# Tuning an antibody Fv against ferredoxin-thioredoxin reductase

The starting design is an antibody Fv that sits on the catalytic chain of Synechocystis ferredoxin-thioredoxin reductase, mainly through its heavy chain. All structures and binding effects here are computed, with no experimental measurements behind them.

Target: MTSSDTQNNKTLAAMKNFAEQYAKRTDTYFCSDLSVTAVVIEGLARHKEELGSPLCPCRHYEDKEAEVKNTFWNCPCVPMRERKECHCMLFLTPDNDFAGDAQDIPMETLEEVKASMA

Starting design: VH: EVQLVESGGGLVQPGGSLRLSCAASGFKFDIYRMNWVRQAPGKGLEWVGEIRVKKYSYTTHYAESVKGRFTISRDDSKNSLYLQMNSLKTEDTAVYYCARYGMPGLGKLNDEFTAEPWGQGTTVTVSS VL: DIVMTQTPLSLSVTPGQPASISCKSSQSLLDSDGFTYLNWVLQKPGQSPQRLIYEASNRDSGVPDRFSGSGSGTDFTLKISRVEAEDVGVYYCMQDLTPYTFGQGTKLEIK

Backbone model:
Amino acid sequence: MTSSDTQNNKTLAAMKNFAEQYAKRTDTYFCSDLSVTAVVIEGLARHKEELGSPLCPCRHYEDKEAEVKNTFWNCPCVPMRERKECHCMLFLTPDNDFAGDAQDIPMETLEEVKASMA
Amino acid sequence: EVQLVESGGGLVQPGGSLRLSCAASGFKFDIYRMNWVRQAPGKGLEWVGEIRVKKYSYTTHYAESVKGRFTISRDDSKNSLYLQMNSLKTEDTAVYYCARYGMPGLGKLNDEFTAEPWGQGTTVTVSS
Amino acid sequence: DIVMTQTPLSLSVTPGQPASISCKSSQSLLDSDGFTYLNWVLQKPGQSPQRLIYEASNRDSGVPDRFSGSGSGTDFTLKISRVEAEDVGVYYCMQDLTPYTFGQGTKLEIK
């Protein structure tokens, strides 16, 4: 066993903390179904590990390394920073049909979703 | 997996009533807006109506052709959607499908949330 | 109601040849949330409808890459690069920005 599992858990926890803090700062909310939130946070963590930056996990890219350097889709992406437009359904304005009332997500929920995706 | 199963179809005379059910499984039913869609024999697809979630007080909307005669309801505790059809007409003869609105976004990250699954349908025949 | 207009209504295609279906909406399907609420649905003979494309250009899981969607605003196109026998059925464009409305359908046949 290597330190990669420990690092992956640290990265997952860091992305969780980022998402929670950013939602609170921007007055946005997680999805009514926190499994959606968990899937997206896991995707950000995966990209952070693989690419060094939390590139949006919900888009197709021809060249992810180039997109990371471009920064436009690094979370929080330009549309989110400028217009509160999250294309991953992670940060939802209250008028979104799928916006829940939570700005926190249990670590157990993230771990459960990550395990089901392996 | 996401599944929708319609039931309750049958043969009924004009002016009669019938209640359709849709059993949902494999997803968090209570956060999704739900639809009924129908298809008359040899015809295209026609939206019948929708019901929103608890957040919007379960507000319903109907196609003009069924307004006042059909009532959509849901029971989130039973993961079930219903269509009460009254004052049935021969032009209501169709296969009735329940359908779930998909969540926008997410790309290819997880298709279950973005899916707009359809049931297998249940047949209603209105005939003298 | 948003009116959806499909052309052609019928299409007969030699296997291996391309096919193209046009859909026009009476108003823009691009919402202020940045998503385009345009879907393509296929109903194969004797089957329930199944979605092929969502958000104008995203293929659903299991849909072959010979299917592609394009367009924005009010003008949309579904293309099949090489038609196969299994592609027979009726293709509908459908919007889900408001309560669903459907195009008239395009019946694809092999000839």
């Amino acid at each position: 066993m290597t330190s990669s599992d420990t690092q992956n858990n640290k990265t997952l926890a860091a992305m969780k903390n980022f998402a929670e803090q950013y939602a609170k700062r921007t007055d946005t909310y997680f999805c009514s179904d926190l499994s959606v939130t968990a899937v997206v946070i896991e995707g950000l963590a995966r990209h952070k590990e693989e690419l060094g930056s939390p590139l949006c996990p919900c888009r197709h890219y021809e060249d992810k390394e180039a997109e990371v350097k471009n920064t436009f889709w690094n979370c929080p992406c330009v549309p989110m920073r400028e217009r509160k437009e999250c294309h991953c359904m992670l940060f939802l304005t209250p008028d979104n049909d799928f916006a829940g009332d939570a700005q926190d997500i249990p670590m157990e929920t993230l771990e459960e979703v990550k395990a089901s995706m392996a | 997996e996401v599944q929708l199963v319609e039931s309750g179809g049958g043969l009924v005379q004009p002016g009669g009533s019938l209640r359709l059910s849709c059993a949902a499984s494999g997803f968090k039913f209570d956060i999704y807006r739900m639809n009924w869609v129908r298809q008359a024999p040899g015809k295209g697809l026609e939206w019948v109506g929708e019901i929103r979630v608890k957040k919007y007080s379960y507000t319903t909307h109907y196609a003009e052709s069924v307004k006042g005669r059909f009532t959509i309801s849901r029971d989130d505790s039973k993961n079930s959607l219903y269509l009460q059809m009254n004052s049935l007409k021969t032009e209501d003869t169709a296969v009735y499908y329940c359908a779930r609105y998909g969540m926008p976004g997410l790309g290819k990250l997880n298709d279950e949330f973005t899916a707009e699954p359809w049931g297998q349908g249940t047949t209603v025949t209105v005939s003298s | 109601d948003i009116v959806m207009t499909q052309t052609p209504l019928s299409l007969s295609v030699t296997p291996g040849q391309p096919a193209s279906i046009s859909c026009k909406s009476s108003q823009s399907l691009l919402d202020s949330d940045g998503f385009t609420y345009l879907n393509w649905v296929l109903q194969k003979p004797g089957q329930s409808p199944q979605r092929l494309i969502y958000e104008a250009s995203n293929r659903d899981s299991g849909v072959p890459d010979r299917f592609s969607g394009s367009g924005s605003g009010t003008d949309f196109t579904l293309k099949i690069s090489r038609v196969e026998a299994e592609d027979v059925g009726v293709y509908y464009c459908m919007q889900d920005l408001t309560p669903y409305t459907f195009g008239q359908g395009t019946k694809l046949e092999i000839k």

Binder residues carry H: or L: for the heavy or light chain, and target residues have no prefix. Numbering is sequential along each chain.

CDR-H3 lies across a largely hydrophobic surface. H:Met103, H:Pro104 and H:Leu106 gather around Met89, H:Leu109 rests on Val39, Val40 and Pro57, and H:Phe113 covers Ser35 and Val36. CDR-H2 meets the acidic loop from Pro94 to Ala99 with H:Arg52, H:Lys55 and H:Tyr56. CDR-H1 reaches Ser32, Asp33 and Phe98, while L:Phe35 leans on His87. Each round is built on and compared with the best design so far, called the reference.

## Round 1

H:P104Y + H:L109I ranks far worse than the starting design. The complex cannot be placed reliably, so there are no new contacts to read. H:Pro104 normally fits against Met89 and Phe98, and tyrosine may crowd that spot while removing proline's restraint on the loop, though the mutations are not separated.

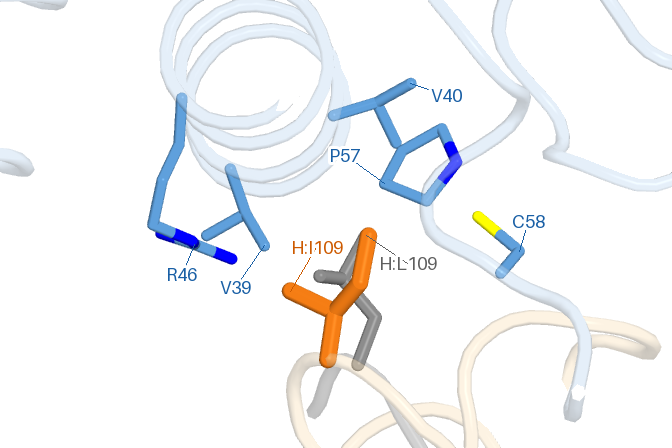
H:L109I near Val39, Val40 and Pro57, with the old side chain gray, the new one orange and target residues blue. Each close-up shows one of several predicted models, with close polar atoms joined by dashes; some don't hold up in repeat predictions, and the text doesn't count them.

## Round 2

With H:Y56N + H:L109I, computed binding is about level, and the reference stays. H:Asn56 keeps a hydrogen bond to Asp97 but lacks the tyrosine's packing and its bond to the Asp95 backbone, and the H:Arg52 salt bridge also goes. H:Ile109 trades Val40 for Cys58. Since isoleucine is tolerated here, H:P104Y is the likelier problem in round 1.

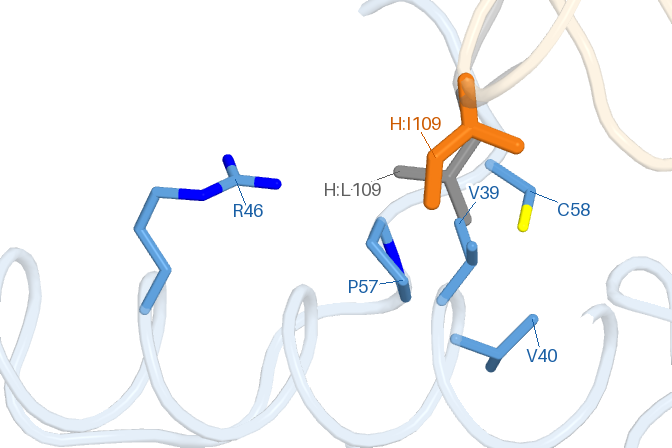
H:L109I beside Val39, Val40, Pro57 and Cys58.

## Round 3

H:R52E + H:N110L + H:F113V ranks about the same and is not kept. H:Glu52 gives up the salt bridge to Asp97, and H:Val113 holds Val36 but no longer Ser35. Meanwhile H:Leu110 settles onto Val36 and Val39, so new hydrophobic contact may offset the losses.

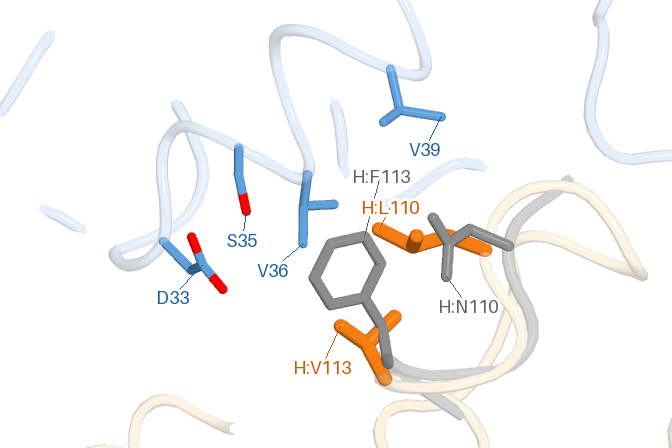
H:F113V and H:N110L along Ser35, Val36 and Val39.

## Round 4

Predicted affinity is far lower for H:G105Y + H:L106V, and no dependable binding geometry emerges. In the reference, H:Gly105 grazes His87 and H:Leu106 spans Val36 and Met89. A ring may not fit in place of glycine, and valine may fall short of leucine's reach.

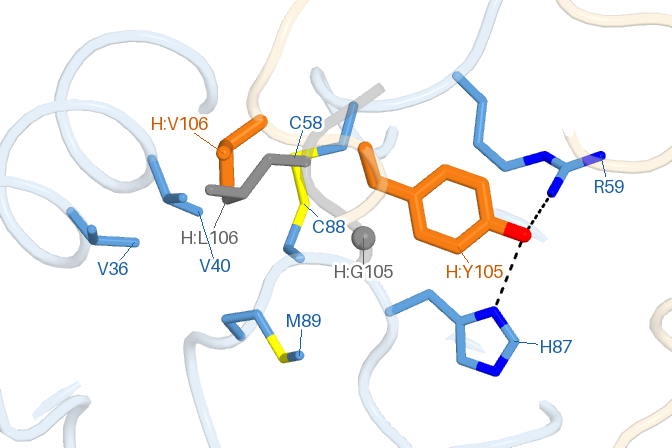
H:G105Y and H:L106V near Val36, His87, Cys88 and Met89.

## Round 5

H:Y56S + H:F113Y is inferior by the score, with an orientation too uncertain to interpret. Serine probably cannot reproduce the tyrosine's hold on Asp95 and Asp97, while H:Tyr113 would bring a hydroxyl to a ring that lies against Ser35 and Val36. Either could be costly.

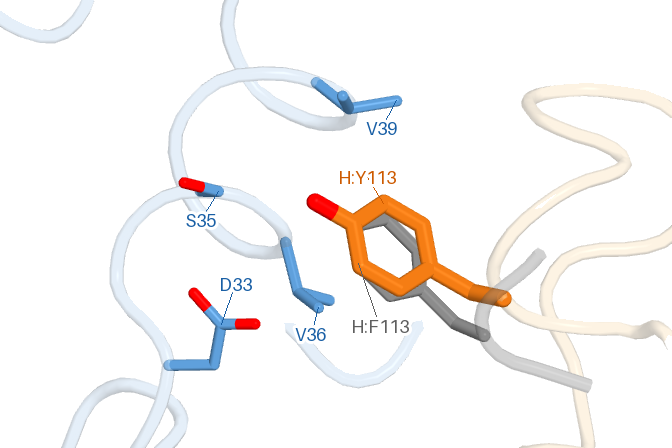
H:F113Y beside Asp33, Ser35, Val36 and Val39.

## Round 6

Computed binding goes down sharply with H:I31N + H:G105Q. Again the model offers no trustworthy arrangement. Asparagine may disturb the packing of H:Ile31 on Ser32 and Asp33, but the feature shared with round 4 is a side chain replacing H:Gly105, which casts suspicion there.

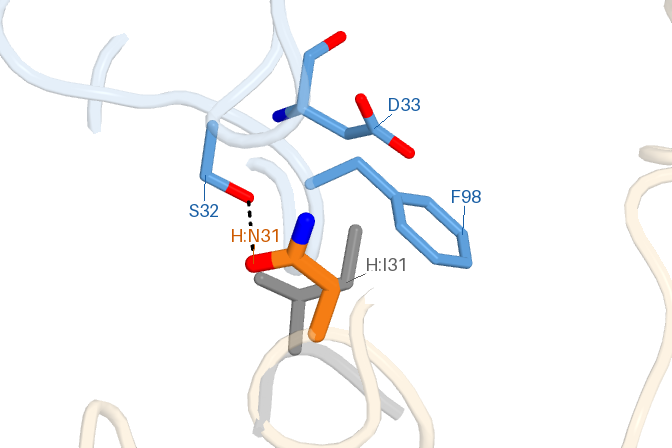
H:I31N near Ser32, Asp33 and Phe98.

## Round 7

H:L109V + L:D31K ranks better and becomes the reference. H:Val109 keeps Val39 and Pro57 and exchanges Val40 for Cys58, which neighbouring H:Lys108 now meets too. The shorter side chain may let this stretch of loop sit closer, although H:Pro104 leaves Phe98 and H:Phe113 leaves Ser35. L:Lys31 makes no lasting contact, but its charge reversal could act at a distance on this acidic site, so neither mutation gets sole credit.

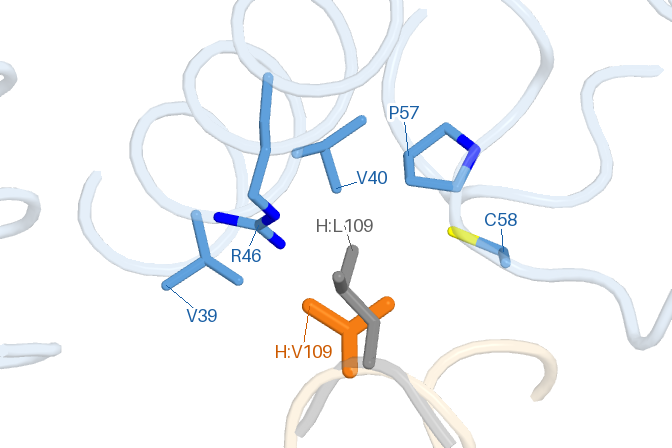
H:L109V among Val39, Val40, Pro57 and Cys58.

## Round 8

H:Y56R + H:Y101R leaves predicted affinity essentially unchanged and is set aside. H:Arg56 lies along Asp95 and Asp97 and hydrogen-bonds to the Pro94 backbone, but H:Lys55 loses its backbone bonds to Pro94, Asn96 and Ala99. This looks like one grip exchanged for another. H:Arg101, like the tyrosine, only brushes Phe98.

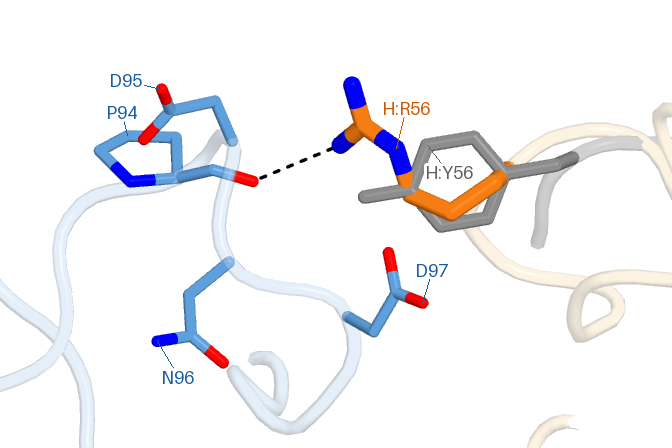
H:Y56R at Pro94, Asp95, Asn96 and Asp97.

## Round 9

H:Y56K + H:Y101E + H:E112K is predicted to strengthen binding, and all three are carried forward. H:Lys56 gives up the bond to the Asp95 backbone but forms a salt bridge with Asp97, a natural pairing for this acidic loop. H:Glu101 now packs against Phe98, while position 112 stays off the target. The salt bridge is an appealing explanation, though it is not isolated.

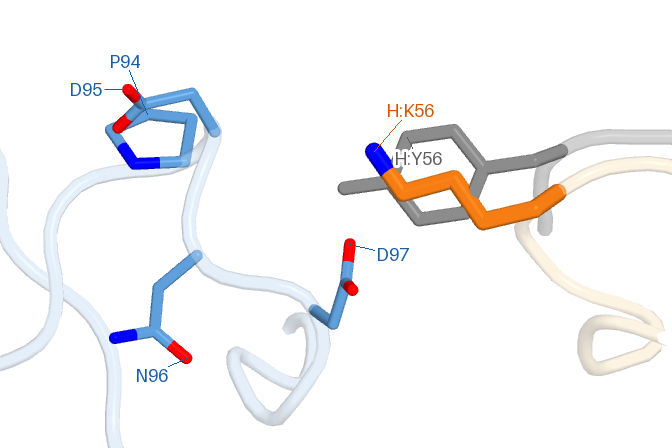
H:Y56K beside Asp95 and Asp97.

## Round 10

H:K55S + H:M103I ranks far worse. Flexible H:Met103 reaches Cys31, Val36, Met89 and Phe98, whereas the shorter, branched isoleucine retains only Met89 and Phe98. H:Ser55 drops the backbone bond to Ala99, and H:Arg52 and H:Lys56 lose their salt bridges to Asp97. Disturbing the hydrophobic and polar patches together probably accounts for the size of the fall.

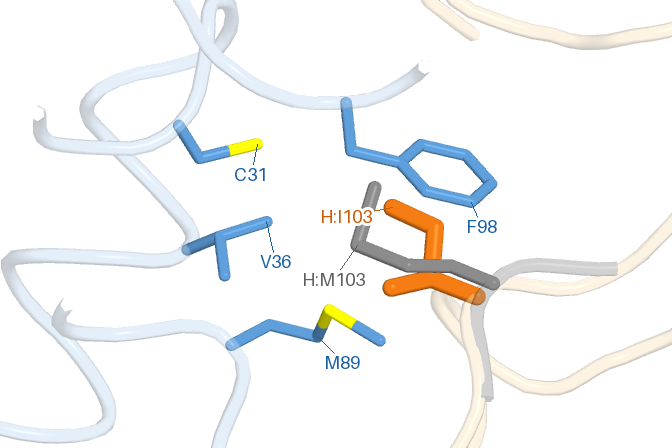
H:M103I among Cys31, Val36, Met89 and Phe98.

## Round 11

Predicted affinity is lower with H:R52Y + H:G105L. H:Tyr52 loses the Asp97 salt bridge and finds no steady replacement. H:Leu105 does reach Cys88 and Met89, but H:Met103 comes off Met89 and H:Leu106 off Val36, as though the new side chain displaces its neighbours.

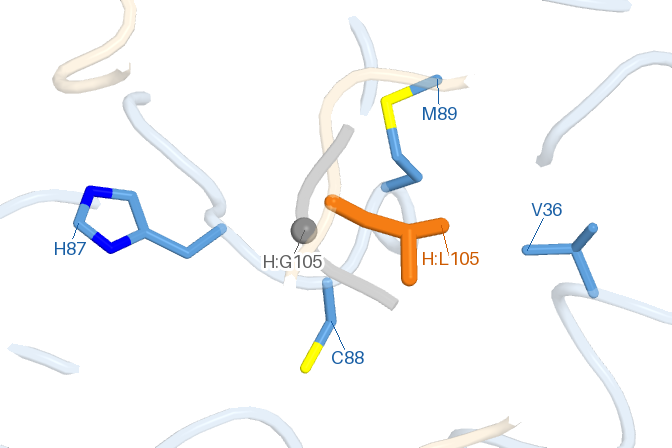
H:G105L near Val36, His87, Cys88 and Met89.

## Round 12

H:G102S alone is slightly superior by the score and joins the reference. Serine skims Phe98 just as glycine does, and H:Lys56 loses its packing on Asp97, so the contacts do not explain the gain. A modest stiffening of CDR-H3 is one possibility.

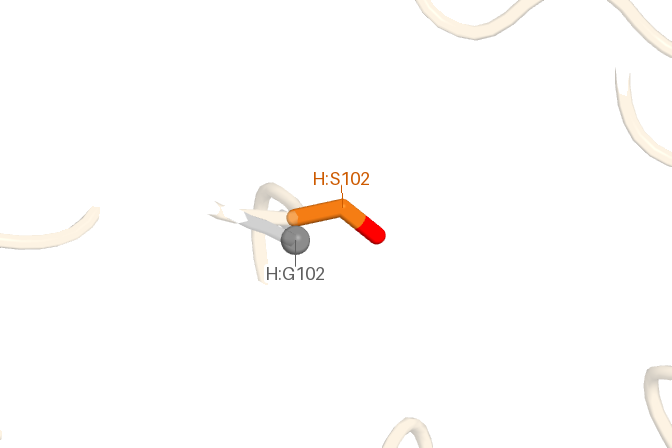
H:G102S, with no target residue near enough to draw.

## Round 13

Computed binding goes down when H:E101Y + H:V109L restores two starting residues. H:Tyr101 keeps Phe98 and removes a negative charge close to Asp97, and H:Leu109 adds Val40, both of which look favourable locally. However, H:Met103 loses Cys31 and H:Leu106 loses Met89, suggesting that the bulkier pair unsettles the middle of the loop.

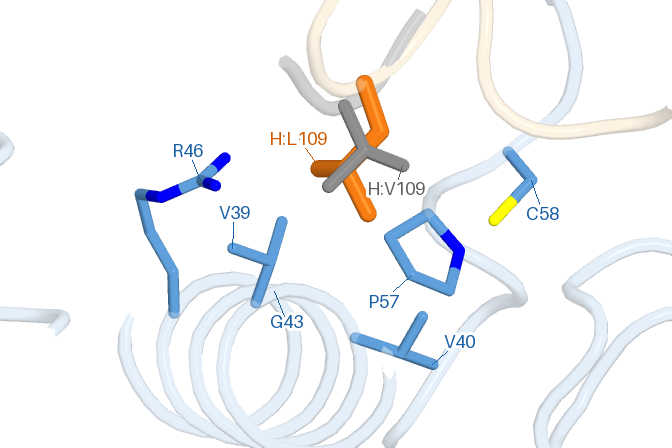
H:V109L beside Val39, Val40, Pro57 and Cys58.

## Round 14

L:A56V makes no real difference to the ranking, so the reference holds. Neither side chain engages the target. Small shifts elsewhere, including H:Ile31 gaining Phe98 and H:Lys108 losing Cys58, appear to balance out.

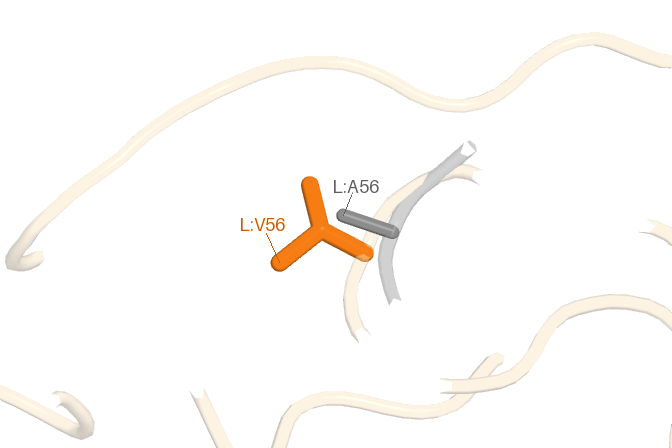
L:A56V, with no target residue within drawing range.

## Round 15

For L:L30D + L:Y100L, predicted affinity is about the same, and neither is retained. Both positions lack stable target contacts before and after. H:Leu106 slips off Met89 at no evident cost, so that loss alone is unlikely to explain round 13.

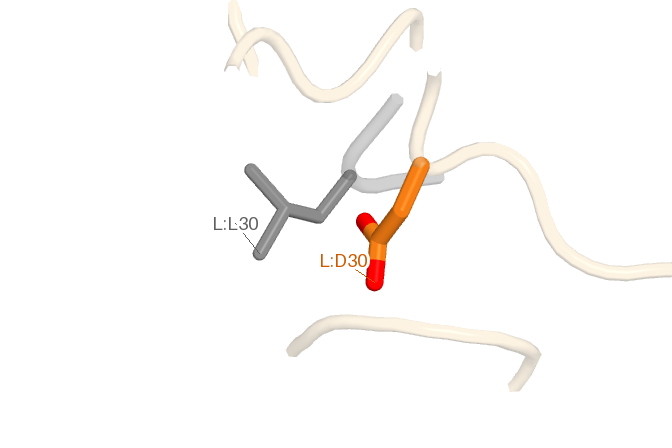
L:L30D, with no target residue close enough to show.

## Round 16

On its own, H:G105L is predicted to weaken binding. Leucine packs against Cys58, Cys88 and Met89, yet H:Met103 loses Cys31 and H:Leu106 again moves from Val36 to Cys58. This isolates the cost of replacing the glycine. Together with the tyrosine and glutamine variants, it suggests that the loop needs glycine's small size or backbone freedom to seat its other residues.

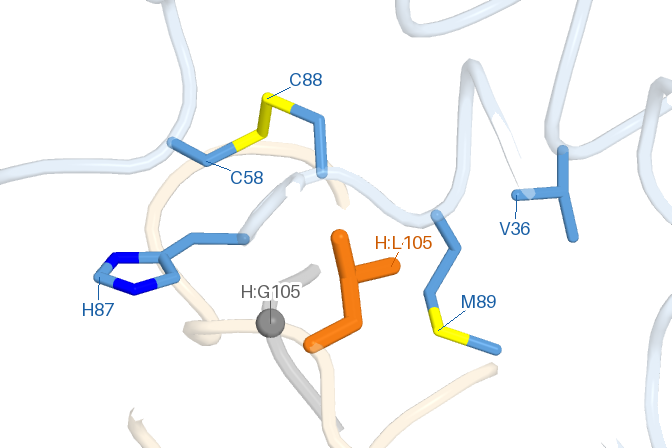
H:G105L amid Val36, Cys58, Cys88 and Met89.

## Round 17

H:K55F + H:P104V + L:D33N is far inferior by the score. Phenylalanine cannot donate lysine's hydrogen bonds to the backbone of Pro94, Asn96 and Ala99, and it disengages. H:Val104 scarcely reaches Met89, while L:Asn33 remains peripheral. The heavy-chain mutations are the likelier causes, echoing rounds 1 and 10.

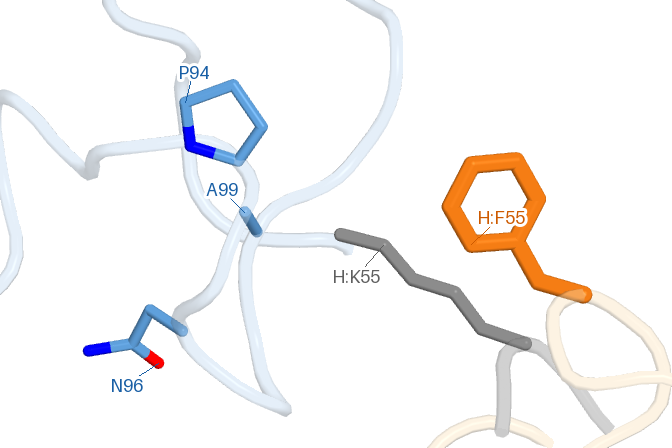
H:K55F near Pro94, Asn96 and Ala99.

## Round 18

H:V109I + L:F35E ranks worse. Isoleucine meets the same Val39, Pro57 and Cys58 as valine, but L:Glu35 largely gives up the ring's contact with His87. That loss is the more visible explanation, though extra bulk at position 109 may contribute.

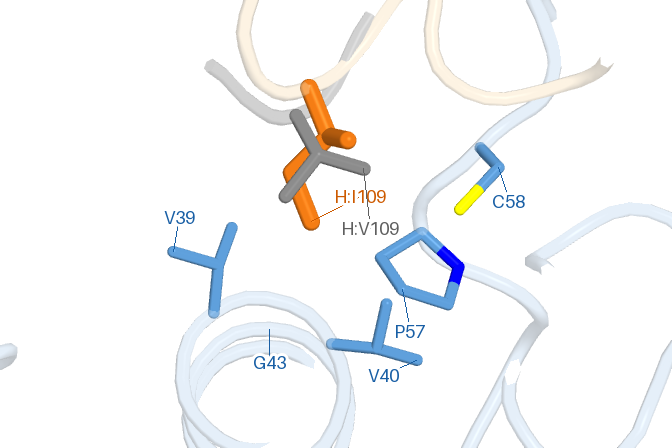
H:V109I beside Val39, Pro57 and Cys58.

## Round 19

With H:I31L, computed binding goes down. The side chain moves from Ser32 to Asp33, and its neighbours rearrange: H:Lys28 forms a salt bridge with Asp33, and H:Tyr32 leaves Phe98 to hydrogen-bond to the same aspartate. These polar gains apparently do not repay the lost packing.

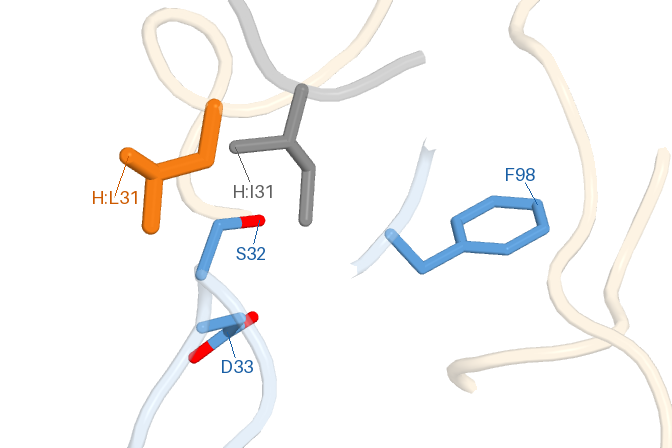
H:I31L near Ser32, Asp33 and Phe98.

## The final design

The best design is the reference from round 12, which ranks far better than the start. It carries H:Y56K + H:Y101E + H:G102S + H:L109V + H:E112K + L:D31K, and its interface is predicted with confidence.

Final design: VH: EVQLVESGGGLVQPGGSLRLSCAASGFKFDIYRMNWVRQAPGKGLEWVGEIRVKKKSYTTHYAESVKGRFTISRDDSKNSLYLQMNSLKTEDTAVYYCARESMPGLGKVNDKFTAEPWGQGTTVTVSS VL: DIVMTQTPLSLSVTPGQPASISCKSSQSLLKSDGFTYLNWVLQKPGQSPQRLIYEASNRDSGVPDRFSGSGSGTDFTLKISRVEAEDVGVYYCMQDLTPYTFGQGTKLEIK

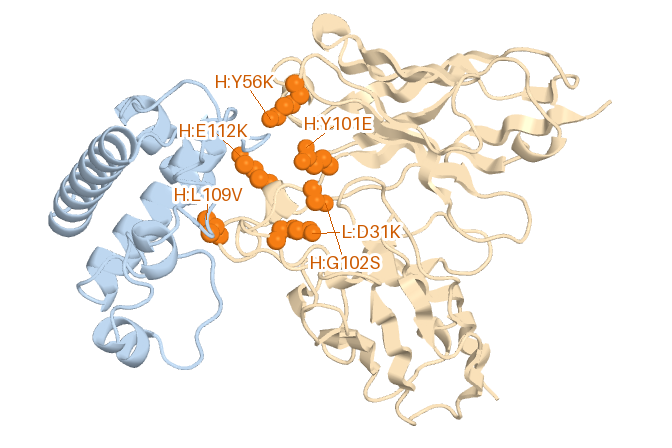
The final complex, with the target pale blue, the binder pale orange and side chains that differ from the start as orange spheres.

## What this target wants

The predictions favor a closely fitted, hydrophobic CDR-H3 over Val36, Met89 and Phe98. That means a long, flexible H:Met103, a compact H:Pro104, no side chain at H:Gly105 and leucine's reach at H:Leu106. A small hydrophobe, H:Val109, appears to suit Val39, Pro57 and Cys58, and H:Ser102 helps slightly.

At the acidic loop, they favor positively charged hydrogen-bond donors, with H:Lys55 on the backbone and H:Arg52 and H:Lys56 near Asp97. Positions 52 and 56 tolerate some changes, whereas both designs lacking H:Lys55 rank far worse. Around the rim, the preferred design keeps H:Ile31 on Ser32, H:Tyr32 on Phe98 and aromatic L:Phe35 on His87.

Most of these preferences are inferred from combined mutations. The clearest things to avoid, each tested alone, are leucine in place of H:Gly105 or H:Ile31, and replacing H:Lys55, H:Met103 or H:Pro104 also looks risky. In these models, a new contact is often a poor bargain when it pulls neighbouring residues off the hydrophobic surface.